A protein surface that mixes charged side chains, exposed backbone and nonpolar patches poses an awkward chemical problem. A binder has to cover the greasy parts while giving each buried polar group a substitute for the water it loses. Here that surface belonged to the HIT domain of the aprataxin-like protein from Schizosaccharomyces pombe, and the binder was an antibody Fv. All structures and binding effects below were computed, and none was measured.

The target: LKVYIESPESYKNVIYYDDDVVLVRDMFPKSKMHLLLMTRDPHLTHVHPLEIMMKHRSLVEKLVSYVQGDLSGLIFDEARNCLSQQLTNEALCNYIKVGFHAGPSMNNLHLHIMTLDHVSPSL

The starting antibody: VH: QVQLVQSGAEVKKPGASVKVSCKAFGYNFTLFSIHWVRQAPGQGLEWVGWIYIRMGRKNYAQKFQGRVTMTRDTSISTAYMELSRLRSDDTAVYYCARDDNYTNAFVIWGQGTMVTVSS VL: DIQMTQSPSSVSASVGDRVTIACRASESIENNLNWYQQRPGKAPQLLIYAASNLQSGVPSRFSGSGSGTDFTLTINSLQPEDFATYYCQQNGSDPFTFGGGTKLEIK

In silico complex, binder last:
């Protein structure tokens, strides 16, 4: 994951980046759509998830604001591509989850953006 | 139906340039990369590079660096590969291919564009 | 660059035969190995991705195995439409590279 923060321009699975964040497709996806949104700040890349809510509220708010704002169109397009081209953005909200994984194996803080593949197979 | 449709055959003189187009149908063009692969007559496949459509980022095989330019026009769902300073060993069929975003395998291929470079 | 070595360069076989094609990478590519079939005059088509996963619509007589540096494509019970050229490809790092191809001809 560190290579995406340092040299995002070089990796095809990086689907968005700016000076502050990188959005990348997880190459080991747990669902039909599995994206990772990461801070590029090297001081914040090793923060344990349990510390996030206590010490790094502004980072969480920043990442969420990207998901809800500048990246929302891309995330909905990606989800629609993985699920159904006929789904509206409103409908897609029922099939997308956003969160941090609470695991000690994480080398870089990242927000998971994933489809809920087993929520309603008959839609 | 997902498909890639390429421009027609080209005959060029050494030193000229060629620009091959690849029009995408049936999927959201901006979410994927387009790869270019060439095949000289009777020979194997050679990767030229990729372009990620949404941001226009590209990476070329070193052999083509400085001679190849990949671009796209999202308004018409079309990717382009331009090869300059052509020489006879650039004679090949040029394919565009779309990868699958998570496996990076080339799932969809264009029909190919024959480029012949002869004096 | 990662070099991909395919063997044999050609093979003659009869309908119903079992054929194996080998592909070796110059360094480990984990499972980042794909197999393509190319019929004469046609674009390549994906058969196998991630070393062993059968692409949708590909007959079950095709299978892939291997990891690291050594990979195999197997065709069980060869059919007339299987006479084509087969390419392996690594897609673990740029530049993506192909093997030299294996031409499968009817005996």
């Amino acid at each position: 994951l560190k290579v995406y923060i340092e040299s995002p321009e070089s990796y095809k699975n990086v689907i968005y980046y700016d000076d502050d964040v990188v959005l990348v497709r997880d190459m080991f996806p747990k669902s039909k759509m599995h994206l990772l949104l990461m801070t590029r700040d090297p001081h914040l890349t090793h923060v344990h998830p349990l510390e996030i809510m206590m010490k790094h509220r502004s980072l969480v708010e920043k990442l969420v604001s990207y998901v809800q704002g500048d990246l929302s169109g891309l995330i909905f397009d990606e989800a629609r591509n993985c699920l159904s081209q006929q789904l509206t953005n409103e409908a897609l909200c029922n099939y997308i989850k956003v969160g941090f994984h609470a695991g000690p194996s994480m080398n870089n803080l990242h927000l998971h953006i994933m489809t809920l593949d087993h929520v309603s197979p008959s839609l | 139906q997902v498909q890639l449709v390429q421009s027609g055959a080209e005959v060029k003189k050494p030193g000229a340039s060629v620009k091959v187009s690849c029009k995408a149908f049936g999927y959201n063009f901006t979410l994927f990369s387009i790869h270019w692969v060439r095949q000289a007559p009777g020979q194997g496949l050679e990767w030229v590079g990729w372009i990620y459509i949404r941001m226009g980022r590209k990476n070329y095989a070193q052999k083509f660096q400085g001679r190849v330019t990949m671009t796209r026009d999202t308004s018409i769902s079309t990717a382009y590969m331009e090869l300059s300073r052509l020489r006879s060993d650039d004679t090949a069929v040029y394919y565009c291919a779309r990868d699958d975003n998570y496996t990076n395998a080339f799932v969809i291929w264009g029909q190919g564009t024959m480029v012949t470079v002869s004096s | 660059d990662i070099q991909m070595t395919q063997s044999p360069s050609s093979v003659s076989a009869s309908v119903g035969d079992r054929v194996t094609i080998a592909c070796r990478a110059s360094e480990s590519i984990e499972n980042n190995l794909n197999w393509y079939q190319q019929r004469p005059g046609k674009a390549p088509q994906l058969l196998i991705y991630a070393a062993s996963n059968l692409q949708s619509g590909v007959p079950s007589r095709f299978s892939g195995s291997g990891s690291g540096t050594d990979f195999t494509l197997t065709i069980n019970s060869l059919q007339p439409e299987d006479f084509a050229t087969y390419y392996c490809q690594q897609n673990g790092s740029d530049p993506f590279t192909f093997g030299g191809g294996t031409k499968l001809e009817i005996k």

Residues are numbered sequentially along each chain, without a standard antibody scheme. In the starting model, the heavy chain made the contacts. Its CDR-H1 loop reached the target helix carrying Asn81, CDR-H2 lay along target Glu9 to Tyr17, and CDR-H3 met target Lys12 and Arg25. A script chose the replacements, and each candidate was compared with the baseline, the best design up to that point.

Heavy-chain Ala105Pro + light-chain Glu30Asp + light-chain Asn91Ser was predicted to leave the antibody binding about as tightly. None of these positions touched the target steadily, before or after. Contacts shifted elsewhere, with light-chain Phe96 reaching target Lys12 and heavy-chain Tyr52 losing its hydrogen bond to the target's Ile15 backbone, and the baseline stayed.

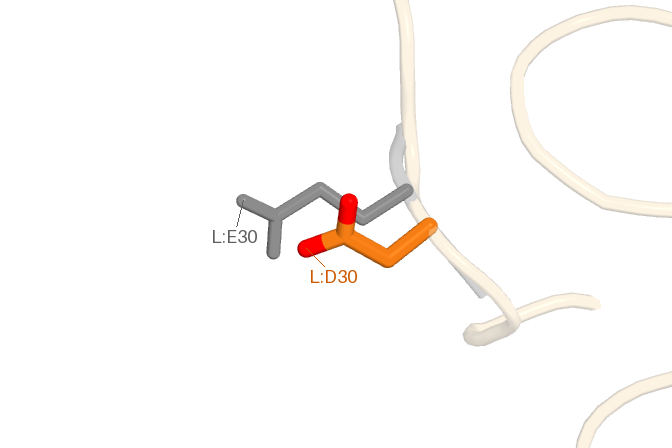
Light-chain Glu30Asp is shown with the old side chain in gray and the new in orange, while target residues, blue in close-ups, are too distant to appear. In every panel, a dashed line is a polar contact in that particular model; the text counts only contacts that most of the models share.

Heavy-chain Asn101Tyr was computed to be strongly unfavorable. The asparagine had rested against target Arg25 and hydrogen-bonded to it, whereas the tyrosine variant had no reliable docking arrangement. A large ring may simply not have fitted where the short amide did.

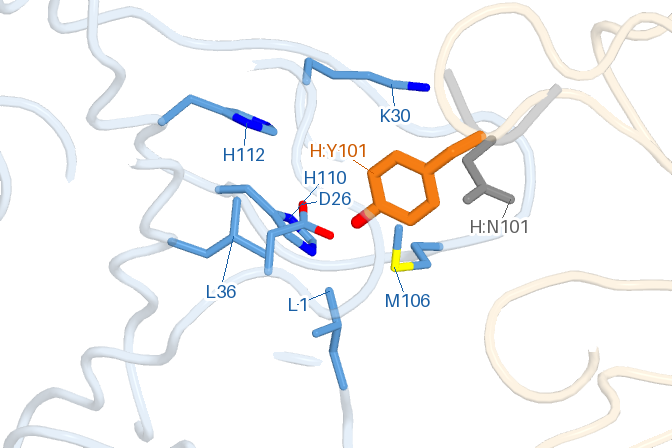
Heavy-chain Asn101Tyr, with the old binder laid onto the new pose, near target Asp26, Lys30 and His110.

Against the baseline, the heavy-chain Tyr102Gln variant was expected to bind far more weakly. Tyrosine had lain against target Arg25 and Pro29 and hydrogen-bonded to the backbone of target His34. With glutamine, the complex became uncertain. Glutamine can form hydrogen bonds too, so the missing ingredient was probably the ring's breadth and reach.

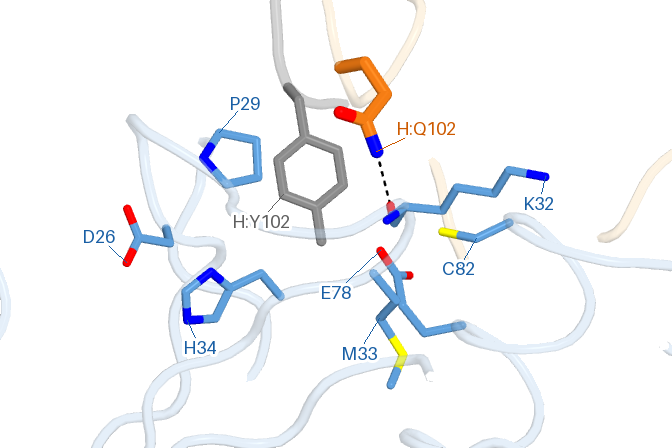
Heavy-chain Tyr102Gln with target Asp26, Pro29 and His34.

Heavy-chain Phe32Arg + Arg54Trp + Arg57His left predicted binding much weaker. The original residues had touched target Asn81, target Leu74 and the target loop around Tyr11, respectively. No trustworthy pose emerged afterward, and the damage could not be assigned to one replacement.

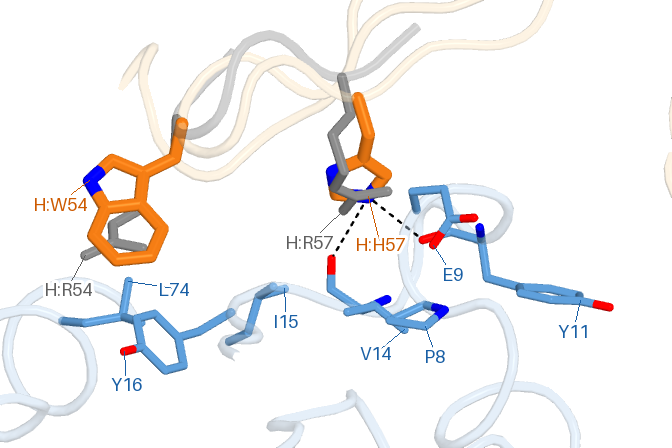
Heavy-chain Arg57His and Arg54Trp with target Glu9, Tyr11, Val14 and Leu74.

Heavy-chain Phe32Val alone was modelled as highly unfavorable. Phenylalanine had leaned on Asn81 in the target helix, and the valine variant could not be placed with confidence. Short, branched valine may have failed to supply the ring's flat surface or its support for CDR-H1.

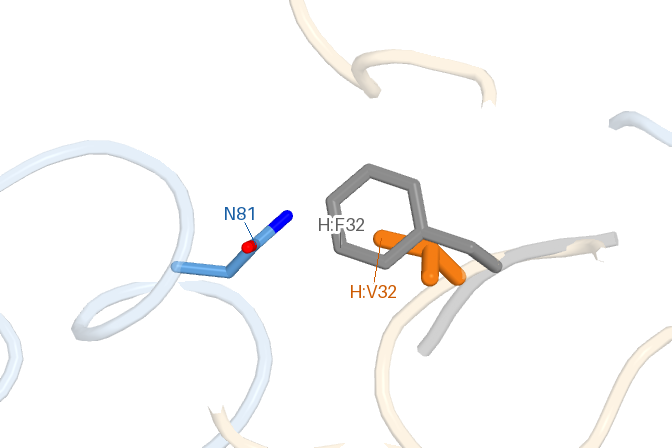
Heavy-chain Phe32Val beside target Asn81.

The heavy-chain Arg57Leu variant fell far below the baseline in predicted binding. This CDR-H2 arginine had hydrogen-bonded to the target backbone at Glu9, Tyr11 and Val14. Leucine's side chain cannot make such bonds, which plausibly explains why no convincing complex remained.

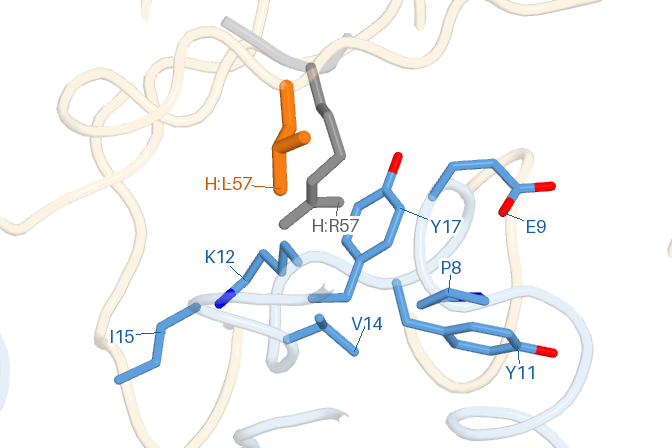
Heavy-chain Arg57Leu with target Glu9, Tyr11, Val14 and Tyr17.

Heavy-chain Arg54Tyr + Asn101Pro + Asn104Gly was predicted to loosen binding. The new tyrosine still met target Leu74, and the proline still touched target Arg25, though without a hydrogen bond. Glycine gave up the asparagine's hydrogen bond and packing with target Lys12, and heavy-chain Tyr102 lost its bond to target His34. These polar losses may have added up, and the starting design remained the baseline.

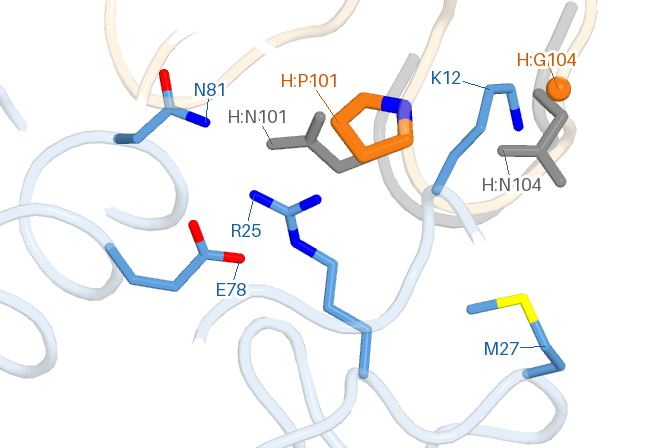
Heavy-chain Asn101Pro and Asn104Gly with target Lys12, Arg25 and Met27.

Heavy-chain Arg57Asn was computed to be favorable and became the baseline. Asparagine kept the packing and backbone hydrogen bond at target Glu9, but dropped the arginine's contacts with target Tyr11, Val14 and Tyr17. The contacts alone do not explain the gain. Taken with the leucine result, it suggests that this position needed a hydrogen-bond donor, and that a short, neutral one cost less to hold in place than a long, charged one.

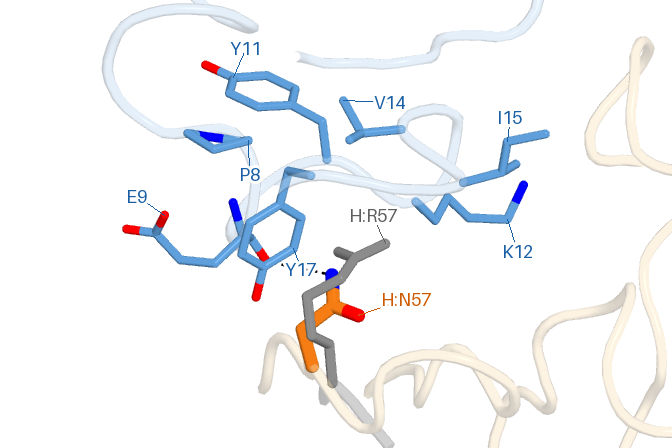
Heavy-chain Arg57Asn with target Glu9, Tyr11, Val14 and Tyr17.

The heavy-chain Thr30Leu variant and the new baseline were expected to bind about equally. Neither side chain made lasting contact with the target, so the extra nonpolar surface apparently had nothing to cover. The replacement was not kept.

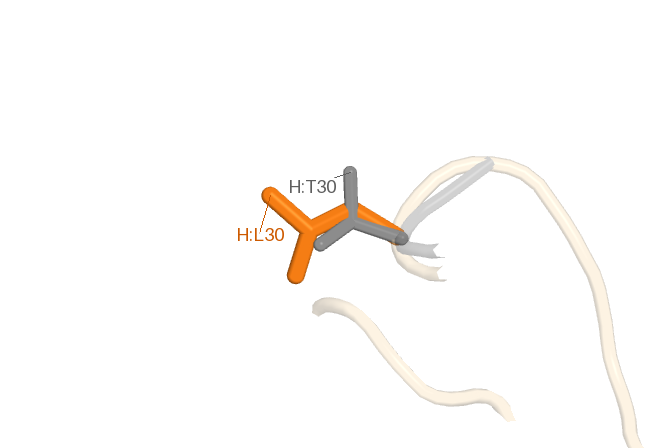
Heavy-chain Thr30Leu, with no target residue near enough to draw.

Heavy-chain Asn28His + Trp50Tyr + Asn101Glu left the antibody binding far less tightly in the prediction, with no dependable pose. Heavy-chain Asn28 had only grazed target Asp77, but the tryptophan had covered target Ser10, Tyr11 and Lys12, and heavy-chain Asn101 had bonded to target Arg25. Offering that arginine an opposite charge did not rescue the combination.

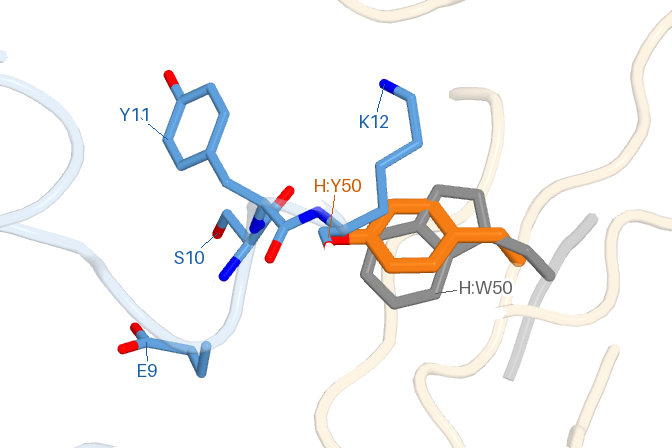
Heavy-chain Trp50Tyr with target Glu9, Ser10, Tyr11 and Lys12.

The computed effect of heavy-chain Ser33Trp + Trp50Asp + Met55Trp was severely unfavorable. The serine and the original tryptophan had both touched target Lys12, while methionine had lain against target Tyr16 and Tyr17. The variant's placement was unclear. Crowding by the new rings and loss of the old one were both possible causes.

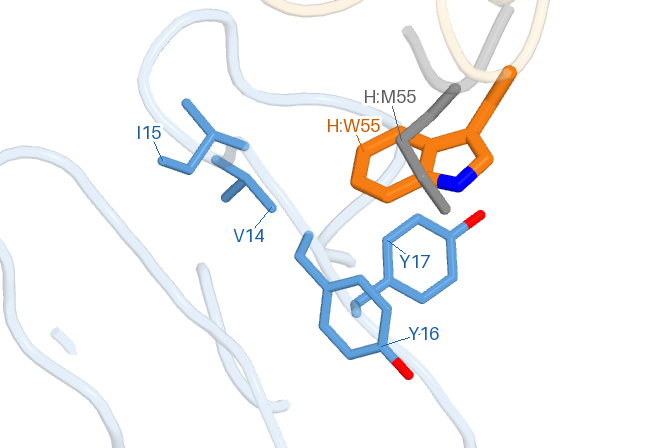
Heavy-chain Met55Trp with target Val14, Ile15, Tyr16 and Tyr17.

Compared with the baseline, heavy-chain Trp50His was predicted to bind much more weakly. Changing this residue alone was enough to leave the complex ill-defined. Histidine is aromatic, but its smaller, more polar ring probably could not span target Ser10 to Lys12 as tryptophan had.

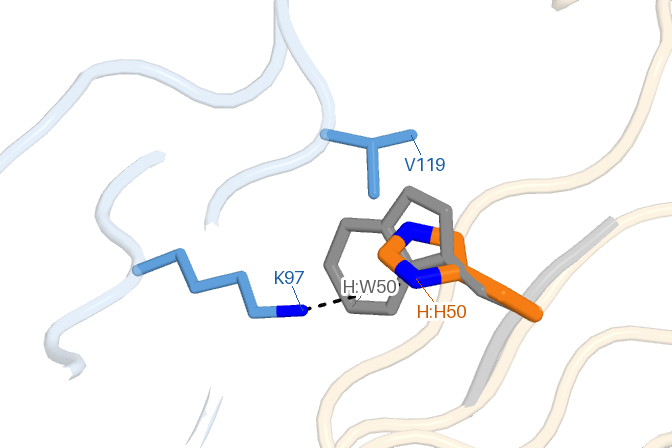
Heavy-chain Trp50His, with the old binder laid onto the new pose, near target Lys97 and Val119.

Heavy-chain Arg54Glu + Asn57His + Tyr102Lys sharply weakened modelled binding. It disturbed the partners of target Leu74, Glu9 and the Arg25 patch together, and gave no credible pose. Losing the tyrosine was a reasonable suspect, given the earlier glutamine result, but its share was not isolated.

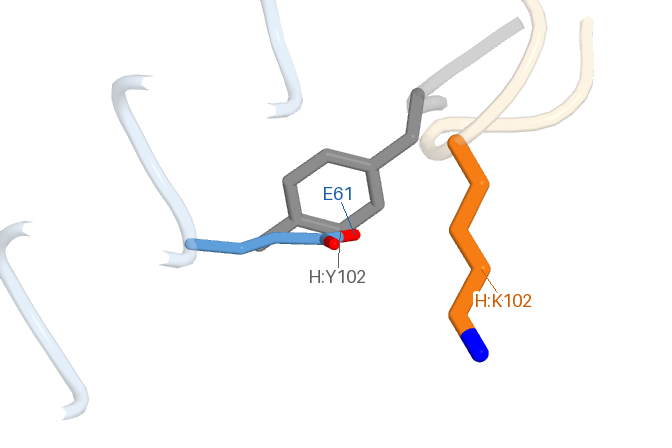
Heavy-chain Tyr102Lys, with the old binder laid onto the new pose, near target Glu61.

Heavy-chain Arg54Tyr + Asn101Pro + Ala105Gly had essentially no predicted effect and was not kept. Tyrosine maintained contact with target Leu74 and proline with target Arg25, while glycine, like the alanine, had no steady partner. The same tyrosine and proline had fared worse alongside heavy-chain Asn104Gly. That hints that heavy-chain Asn104 was useful, although the baselines also differed.

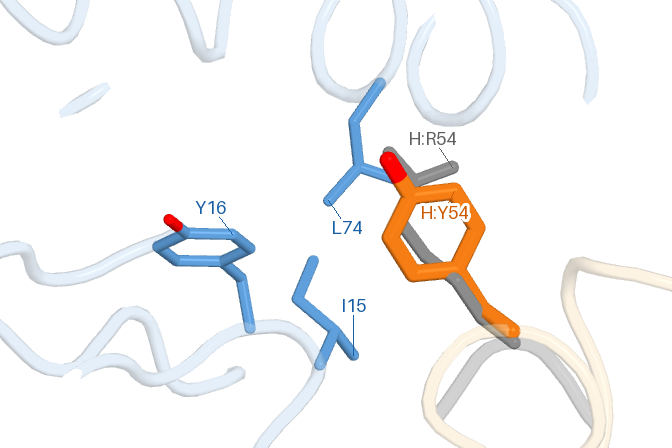
Heavy-chain Arg54Tyr with target Ile15, Tyr16 and Leu74.

The light-chain Asn31Ile variant roughly matched the baseline in computed binding. This CDR-L1 position did not engage the target with either residue, which probably made its polarity unimportant. The asparagine stayed.

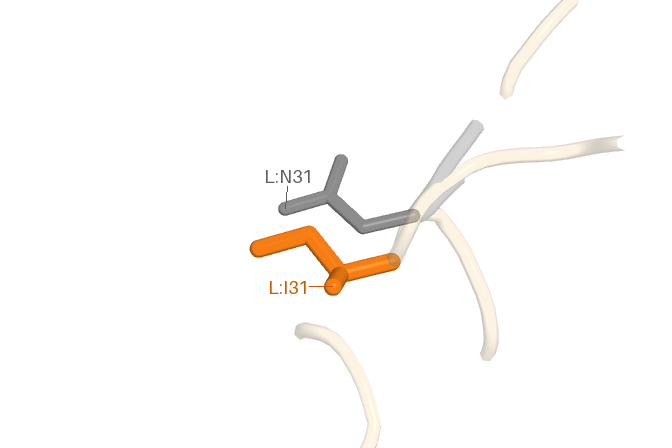
Light-chain Asn31Ile, with no target residue close enough to show.

Heavy-chain Asp99Trp was expected to leave binding far weaker. The aspartate had formed a salt bridge with target Lys12, and the variant had no well-supported pose. Tryptophan removed the lysine's countercharge and added bulk to a closely surrounded spot, and either could have been costly.

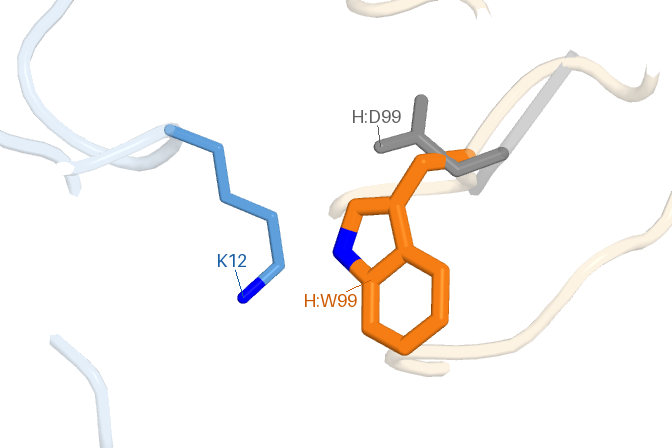
Heavy-chain Asp99Trp beside target Lys12.

Heavy-chain Phe32His + heavy-chain Arg54Tyr + light-chain Asp94Ser was predicted to be favorable, and all three entered the baseline. Histidine kept a flat ring and turned simple packing against target Asn81 into a hydrogen bond. Tyrosine took over the contact with target Leu74, a natural partner for an aromatic face, while the light-chain position had no steady contact either way. The new hydrogen bond is an appealing explanation, but no candidate tested it alone.

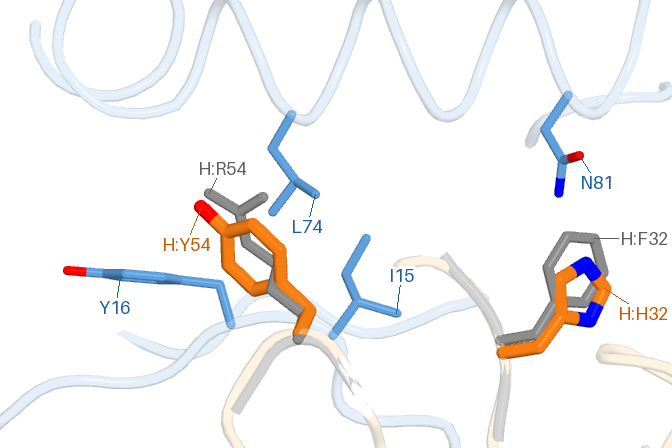
Heavy-chain Arg54Tyr and Phe32His with target Ile15, Tyr16, Leu74 and Asn81.

Against that baseline, heavy-chain Ser33Gly + Trp50Lys + Asn101Glu was modelled to bind far more weakly. The serine had only brushed target Lys12, but the other replacements removed the broad ring beside that lysine and the amide bonded to target Arg25. Putting a positive charge near target Lys12 may have added repulsion, though the pose was too uncertain to tell.

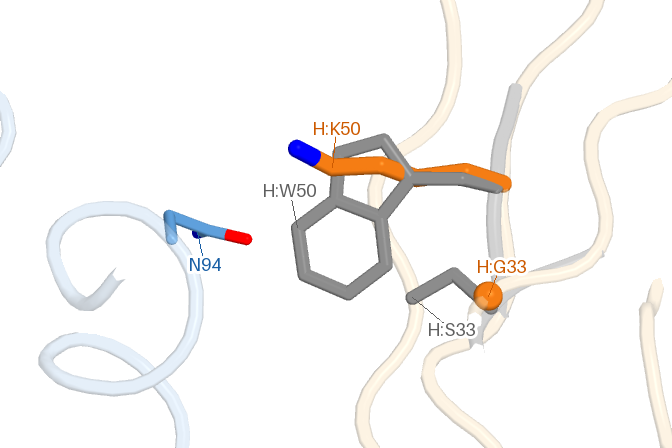
Heavy-chain Trp50Lys and Ser33Gly, with the old binder laid onto the new pose, near target Asn94.

Heavy-chain His35Asp left predicted binding slightly tighter and was carried forward. Histidine had merely touched target Lys12, whereas aspartate formed a salt bridge with it, joining heavy-chain Asp99. Heavy-chain Asn104 lost its hydrogen bond to the same lysine, a trade that may explain why the gain was small.

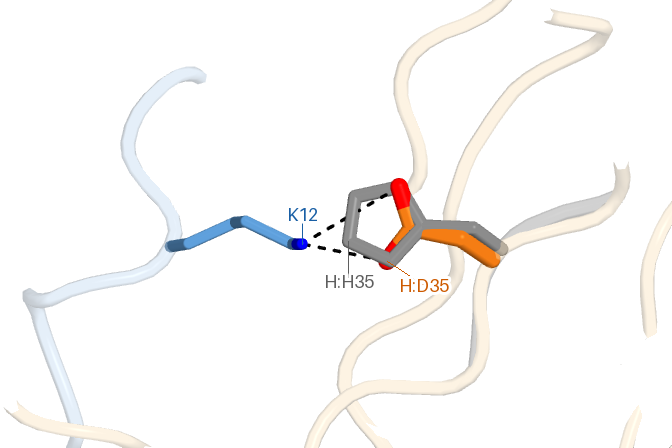
Heavy-chain His35Asp beside target Lys12.

That candidate was the best overall, carrying heavy-chain Phe32His + His35Asp + Arg54Tyr + Arg57Asn and light-chain Asp94Ser. It was predicted to bind far better than the starting antibody, with moderate confidence in the modelled interface.

The final design: VH: QVQLVQSGAEVKKPGASVKVSCKAFGYNFTLHSIDWVRQAPGQGLEWVGWIYIYMGNKNYAQKFQGRVTMTRDTSISTAYMELSRLRSDDTAVYYCARDDNYTNAFVIWGQGTMVTVSS VL: DIQMTQSPSSVSASVGDRVTIACRASESIENNLNWYQQRPGKAPQLLIYAASNLQSGVPSRFSGSGSGTDFTLTINSLQPEDFATYYCQQNGSSPFTFGGGTKLEIK

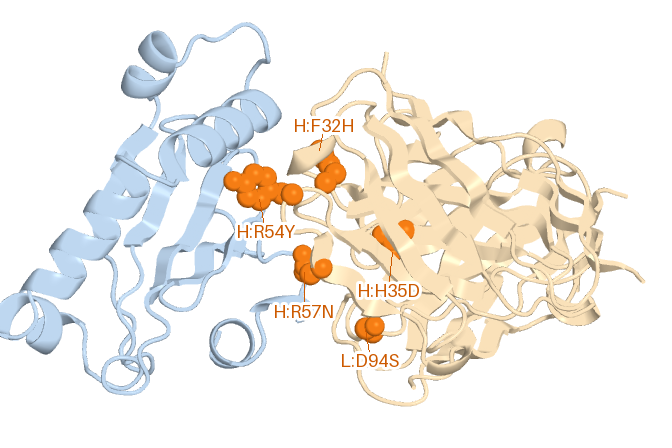
The final complex, with the target in pale blue, the binder in pale orange and side chains that differ from the start as orange spheres.

For this target, the predictions favored an acidic, partly aromatic enclosure for target Lys12. Heavy-chain Asp35 and Asp99 supplied the charge, while heavy-chain Trp50 and Ser33 and light-chain Phe96 supplied the packing. At the target's Arg25 patch, they favored heavy-chain Tyr102, whose ring and hydrogen bond both found partners, and a compact residue at heavy-chain 101, where asparagine served and proline was tolerated in one combination.

Elsewhere, the models preferred a short hydrogen-bond donor at heavy-chain 57, facing the target's Glu9 backbone. The best combination put a polar ring at heavy-chain 32 against target Asn81 and an aromatic one at heavy-chain 54 against target Leu74. Heavy-chain Leu31, Tyr52 and Met55 also made contacts, but were never varied alone.

The predictions argued against shrinking heavy-chain Trp50, removing the rings at heavy-chain 32 or 102, forcing large aromatics into heavy-chain 99 or 101, or facing exposed target backbone with a purely nonpolar side chain at heavy-chain 57. Candidates that changed only positions away from the target made little computed difference.